Target, an aldehyde-activating protein from Gammaproteobacteria: MMKGECVCGEVKFTITGDTSQIIVCHCSTCRKATGAGGVPIIIASNQIFHWDSGVDSIRSWDAPVGEWTTNFCTVCGSPLPRANDADSMAIPAGLITLGGDDLKVEHHIYSSDKPAWEEFGDAGMVHPQAFGSGCSER

Starting minibinder: GSGNLSQEEIRALFARRSFRELKKAAKEAGLTAVQLEVALQAIASKKFKDEASLKEILRKANASEENIDRFFELVKQ

Co-folded model of the target and the binder:
């Protein structure tokens, strides 16, 4: 079981089962959406992801081009979990406040978009684009 | 047809749609992305009893009755 929240604590969520390991996305959209050189994410099935509080304080923004959506807290601006697909959520791993001590970075995706100043301190598999591009998956 | 679909009928209805189609229906109906996510989470966890209860979950997520009705109309097409 893991729990997470935004900076102000208005939005809280719980994950009751097993997720993916951490995938760090370096695509330009993720960098601009967060201000980070890459965003560590975990994927959780919709069966195990639950909003505990603060749904009323979540605003969604859909990019006019492409299929990008940002969910964010209207109180503090924190980027929040968003749909990965019809069956799962993509969760910024930095939001986790309870549990998840066993999570490790398993993959870096869109690494060709990373800023030049970013260096990886982990043994995760590196993919220049989506999963499997240019590198073997583990 | 029937006015209130069962849990099984709702699950089948949504399973026939791609995620892109569900997002398009939600956007056209005026639902936010998080409102669609709440519905999909309820469907996946089976934490609803029928169409009416799923609509109530959406009302609790601040979706208007008009937007909810339009969303279900589009998904049923």
């Amino acid at each position: 079981m893991m729990k997470g929240e935004c900076v102000c604590g208005e939005v809280k969520f719980t994950i009751t089962g097993d997720t993916s390991q951490i995938i760090v996305c370096h695509c330009s959209t993720c960098r601009k959406a967060t201000g980070a050189g890459g965003v560590p994410i975990i994927i959780a099935s919709n069966q195990i992801f639950h909003w505990d509080s603060g749904v009323d304080s979540i605003r969604s923004w859909d990019a006019p081009v492409g299929e990008w959506t940002t969910n964010f807290c209207t109180v503090c601006g924190s980027p929040l979990p968003r749909a990965n697909d019809a069956d799962s959520m993509a969760i910024p791993a930095g939001l986790i406040t309870l549990g998840g001590d066993d999570l490790k970075v398993e993959h870096h995706i869109y690494s060709s978009d990373k800023p030049a100043w970013e260096e990886f301190g982990d043994a995760g598999m590196v993919h220049p684009q989506a999963f499997g591009s240019g590198c073997s998956e583990r | 047809g029937s006015g209130n679909l069962s849990q099984e009928e709702i699950r089948a209805l949504f399973a026939r749609r791609s995620f892109r189609e569900l997002k398009k229906a939600a956007k056209e109906a005026g639902l936010t992305a998080v409102q669609l996510e709440v519905a999909l989470q309820a469907i996946a966890s089976k934490k609803f009893k029928d169409e009416a209860s799923l609509k109530e979950i959406l009302r609790k997520a601040n979706a208007s009755e008009e937007n909810i009705d339009r969303f279900f109309e589009l998904v049923k097409q």

All structures and outcomes here are computed, not measured by experiment.

## Design 1

Do F to Y at position 19, R to K at 20 and E to M at 37 make a better or worse binder?

Result: A worse binder, as predicted. The salt bridge from binder position 20 to target E67 becomes simple packing. Methionine touches target W51 and M89 but cannot reproduce glutamate's hydrogen bonds to N71 and the A83 backbone. These polar losses may explain the decline, and the starting binder remains the parent sequence.

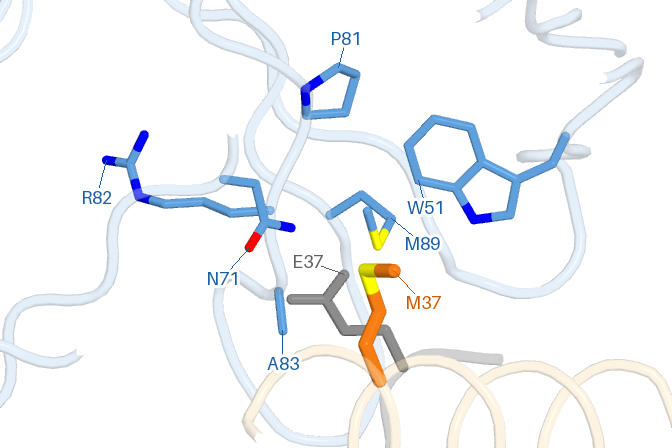
E to M at position 37, old side chain gray and new orange, with target W51, N71 and M89 in blue. These views use one predicted model apiece and draw its polar contacts as dashes; a bond that most other predictions lack is treated as absent in the text.

## Design 2

Are F to R at position 19, A to T at 33 and N to L at 62 favourable for binding?

Result: Very unfavourable in the prediction, with no reliable placement. Binder F19 normally rests against target A83, D85 and A86, and charged arginine may suit those alanines poorly.

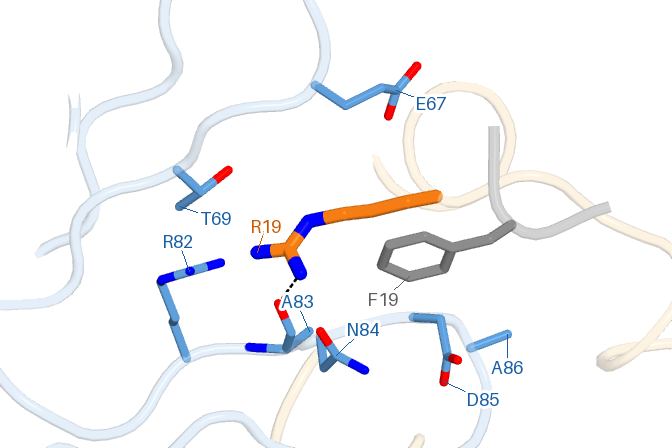
F to R at position 19, near target A83, D85 and A86.

## Design 3

How would F to I at position 19, V to I at 38 and L to Y at 40 change engagement?

Result: They greatly weaken predicted engagement, leaving the pose uncertain. Binder F19 and L40 both contact target A86, so reshaping them together may spoil a shared fit.

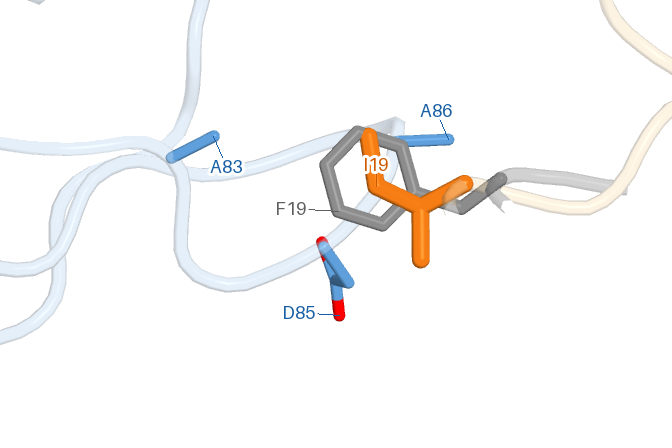
F to I at position 19, beside target A83, D85 and A86.

## Design 4

Is the binder better or worse with T to M at position 32, S to A at 45 and A to E at 52?

Result: Predicted to be better, and this becomes the parent sequence. Binder T32 only grazes target S60, whereas the longer methionine lies against R59 and S60. Binder Q41 also gains a hydrogen bond to target W51. The other replacements add no contacts, but no single contribution is isolated.

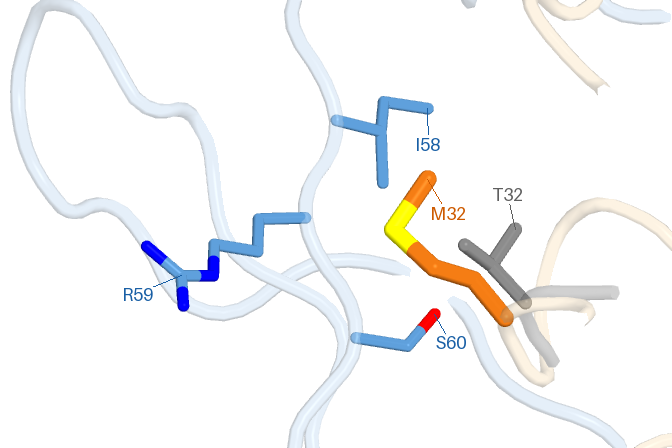
T to M at position 32, beside target R59 and S60.

## Design 5

Do F to A at position 19, E to K at 37 and A to N at 44 favour binding?

Result: They are computed to be strongly unfavourable, and no dependable pose emerges. Removing the binder's aromatic ring and reversing the charge near target R82 are both plausible causes.

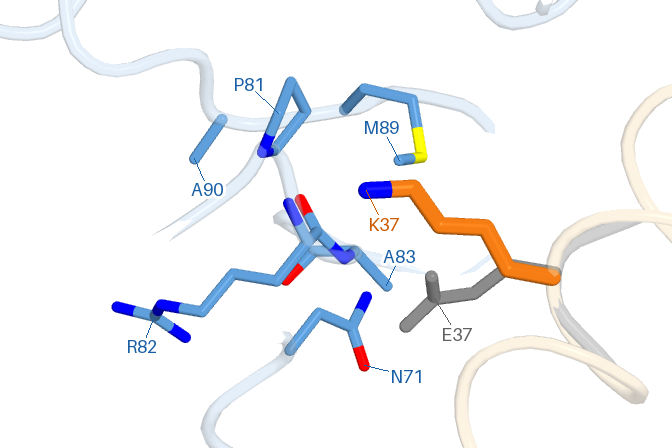
E to K at position 37, laid onto the earlier pose near target N71 and R82.

## Design 6

What happens to engagement with K to I at position 27, A to Y at 33 and A to M at 44?

Result: Modelled engagement falls sharply, without a settled pose. In the parent sequence, A33 makes a backbone hydrogen bond to target S60, and A44 sits against target N46 and Q47. Larger side chains may not fit there.

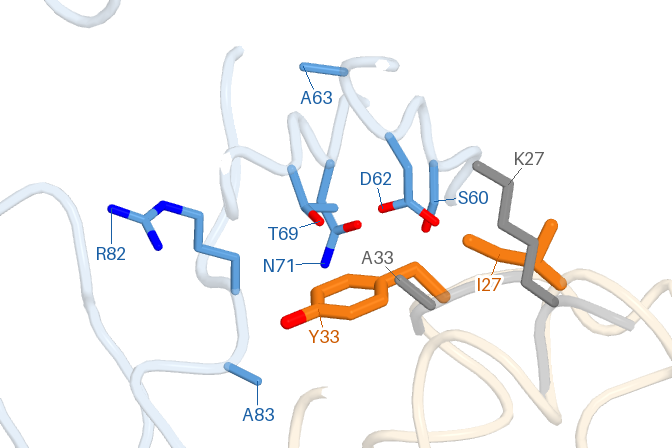
A to Y at position 33 and K to I at 27, near target S60, D62 and T69.

## Design 7

Would M to S at position 32, E to S at 37 and Q to H at 41 improve the binder?

Result: A far worse binder is predicted, its placement unclear. Short serines probably lose the reach of binder M32 toward target R59 and of binder E37 toward target N71.

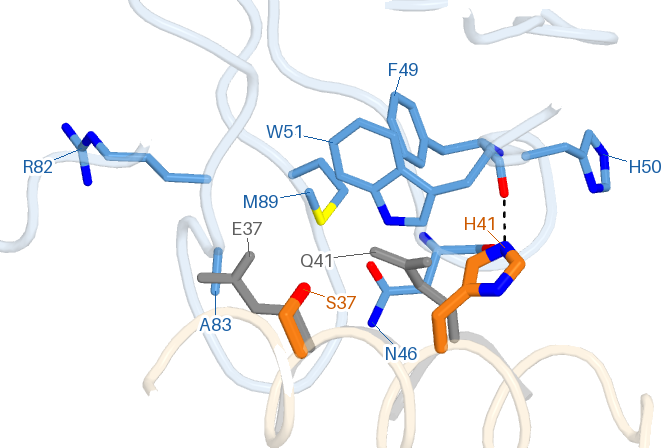
Q to H at position 41 and E to S at 37, near target F49, W51 and M89.

## Design 8

Are F to L at position 19, V to L at 38 and Q to R at 41 favourable or unfavourable?

Result: Highly unfavourable for predicted binding, with no trustworthy pose. Binder Q41 fits against target N46 and F49 while hydrogen bonding to W51, an arrangement the longer, charged arginine may disrupt.

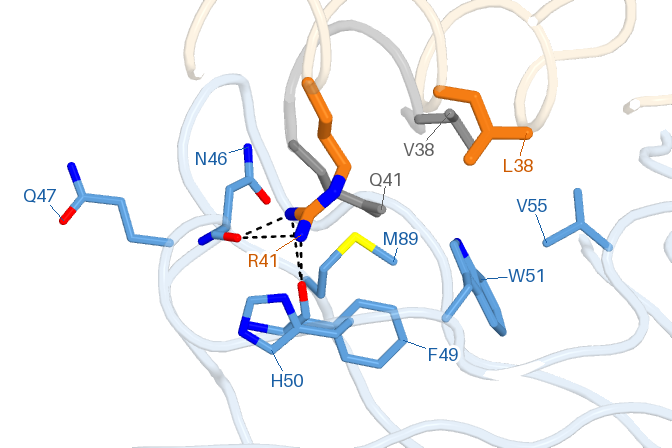
Q to R at position 41 and V to L at 38, near target F49, W51 and V55.

## Design 9

How do E to T at position 37, Q to D at 41 and A to T at 45 affect engagement?

Result: They severely weaken computed engagement, and the pose is unresolved. Shortening two contacting binder side chains may matter, as may adding threonines, whose branched shape suits helices poorly.

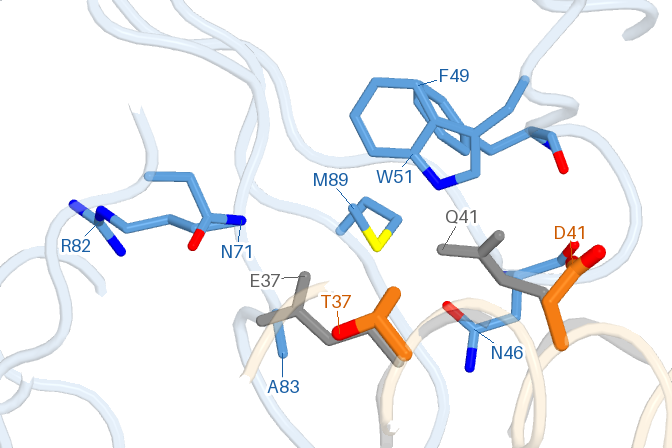
E to T at position 37 and Q to D at 41, near target W51 and N71.

## Design 10

Do Q to E at position 7, E to D at 37 and E to P at 65 give a better or worse binder?

Result: A better predicted binder, and all three replacements enter the parent sequence. Aspartate keeps the negative charge and the contact with target M89, but loses the hydrogen bonds to N71 and A83. Binder positions 7 and 65 make no lasting target contact, so the contacts do not explain the gain.

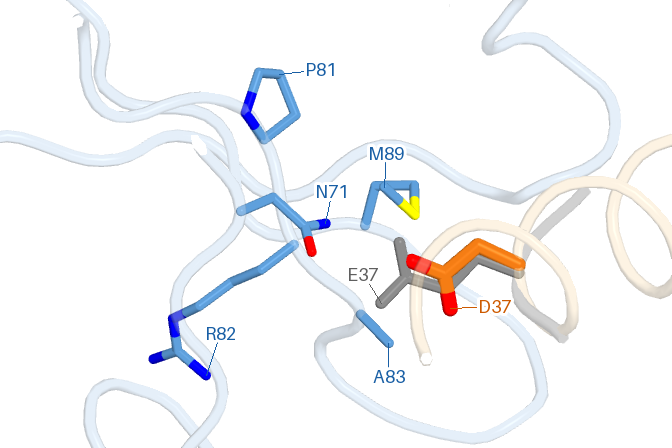
E to D at position 37, near target N71, A83 and M89.

## Design 11

Is binding favoured by V to L at position 34, A to D at 44 and N to E at 62?

Result: No, predicted binding suffers greatly, with no clear pose. Leucine may crowd the spot where binder V34 meets target W51 and I58, while binder E62 could repel target D56.

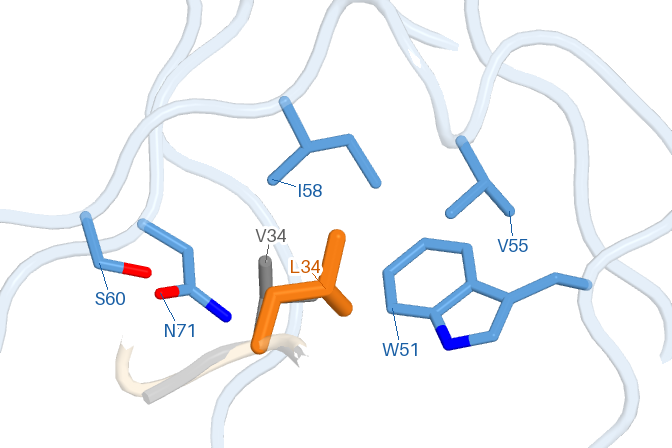
V to L at position 34, beside target W51 and I58.

## Design 12

How does engagement respond to F to Y at position 19, M to P at 32 and L to T at 40?

Result: It is expected to weaken drastically, and the binder cannot be placed reliably. Proline may distort the binder loop beside target R59 and S60, and threonine offers target A86 less nonpolar surface.

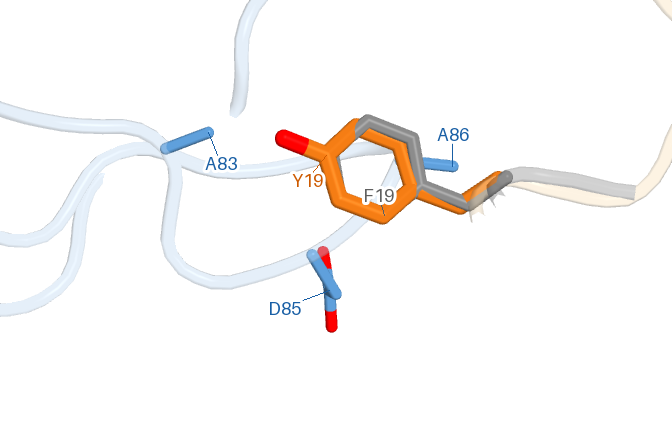
F to Y at position 19, near target A83, D85 and A86.

## Design 13

Does the binder improve with A to T at position 33, V to E at 34 and K to H at 47?

Result: It is modelled as much worse, with an uncertain pose. Glutamate would bring charge against the target's hydrophobic W51 and I58, and binder K47's hydrogen bond to target H50 may be lost.

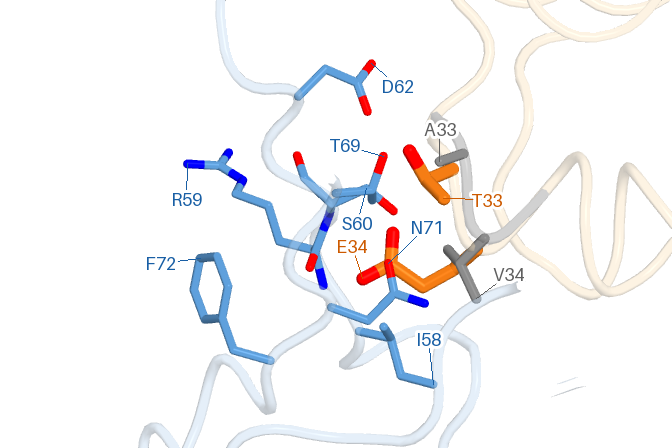
V to E at position 34 and A to T at 33, laid onto the earlier pose near target I58 and S60.

## Design 14

Are F to V at position 19, K to H at 27 and L to Y at 40 favourable?

Result: Very unfavourable for computed binding. Valine touches target A86 but no longer reaches A83 or D85, and binder K23 loses its salt bridge to target E67. Both losses may contribute, whereas binder Y40 keeps leucine's contact with target A86.

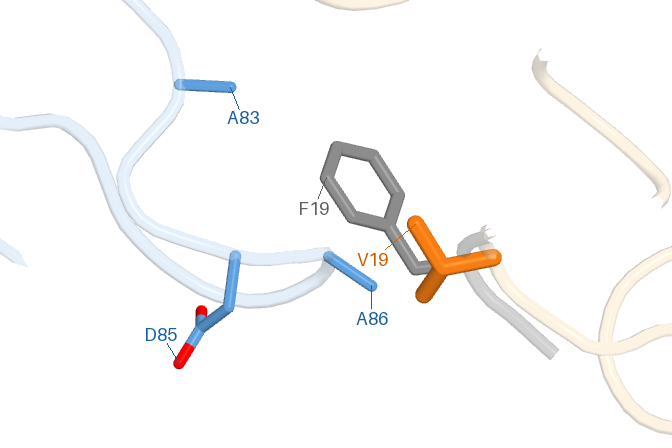
F to V at position 19, with target A83, D85 and A86.

## Design 15

What do M to S at position 32, D to N at 37 and Q to N at 41 do to engagement?

Result: They weaken it steeply in the prediction, leaving no convincing pose. The binder loses a negative charge, and its shorter amide at position 41 may fall short of target W51.

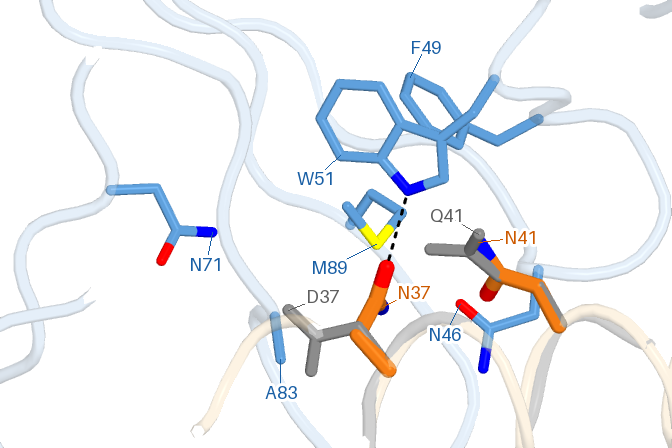
Q to N at position 41 and D to N at 37, near target W51 and M89.

## Design 16

Would M to T at position 32, D to N at 37 and A to M at 44 make the binder better or worse?

Result: Far worse, by prediction, with its placement in doubt. Neutralising binder D37 and enlarging binder A44 both recur from earlier losing designs, which casts suspicion on each without separating them.

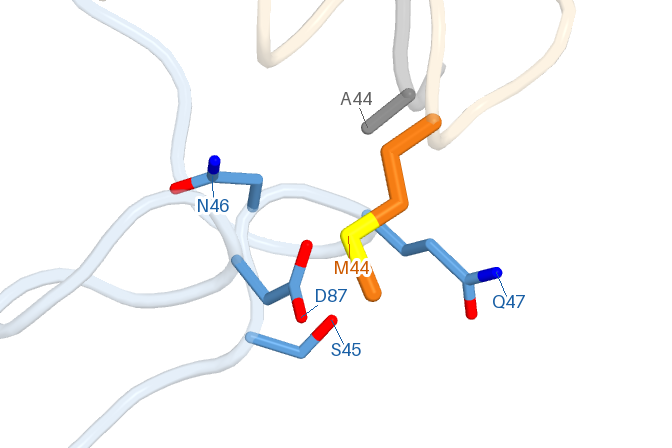
A to M at position 44, beside target N46 and Q47.

## Design 17

Do F to L at position 19, D to E at 37 and V to F at 38 favour binding?

Result: They are strongly unfavourable for modelled binding. Leucine keeps phenylalanine's partners, glutamate regains its hydrogen bonds, and binder F38 meets target W51 and V55. However, binder K23 trades its salt bridge for hydrogen bonds, and binder K47 and N62 lose target H50 and D56, respectively. The added bulk may shift the binder, buying local contacts at a cost elsewhere.

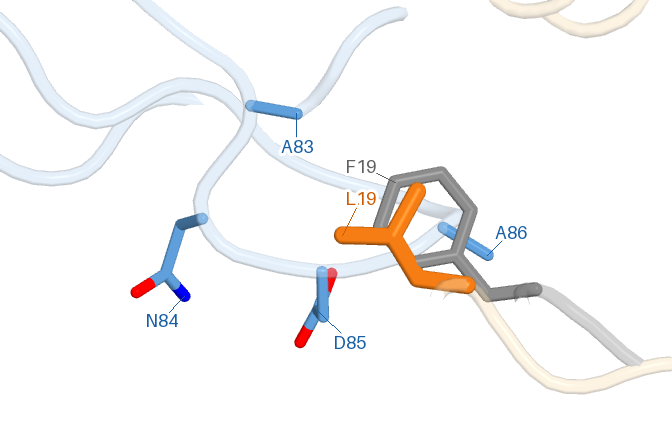
F to L at position 19, near target A83, D85 and A86.

## What the target wants

Design 10 is the best overall, predicted to be far better than the start and to form a well-defined interface: GSGNLSEEEIRALFARRSFRELKKAAKEAGLMAVQLDVALQAIAAKKFKDEESLKEILRKANASPENIDRFFELVKQ

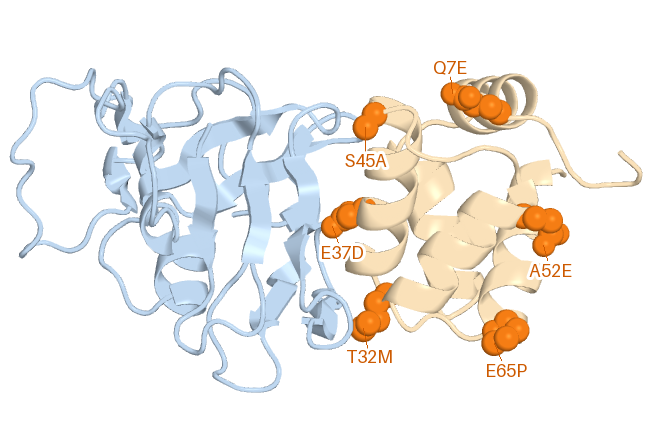
The final complex, target pale blue and binder pale orange, with side chains that differ from the start as orange spheres.

Because the replacements come in groups, each positional preference is an inference. The predictions favour a largely nonpolar binder face: aromatic F19 with L40 around target A86, long M32 along target R59 and S60, and compact V34 against target W51 and I58. Small alanines suit binder positions 33 and 44.

Among polar contacts, they favour binder Q41 hydrogen bonding to target W51, basic R20 and K23 pairing with target E67, and binder K47 and N62 meeting target H50 and D56. Binder position 37 appears to need an acid, with aspartate in the best design.

They argue against adding bulk at binder positions 33, 38 or 44, placing charge at 34, removing the acid at 37, or replacing F19 or Q41.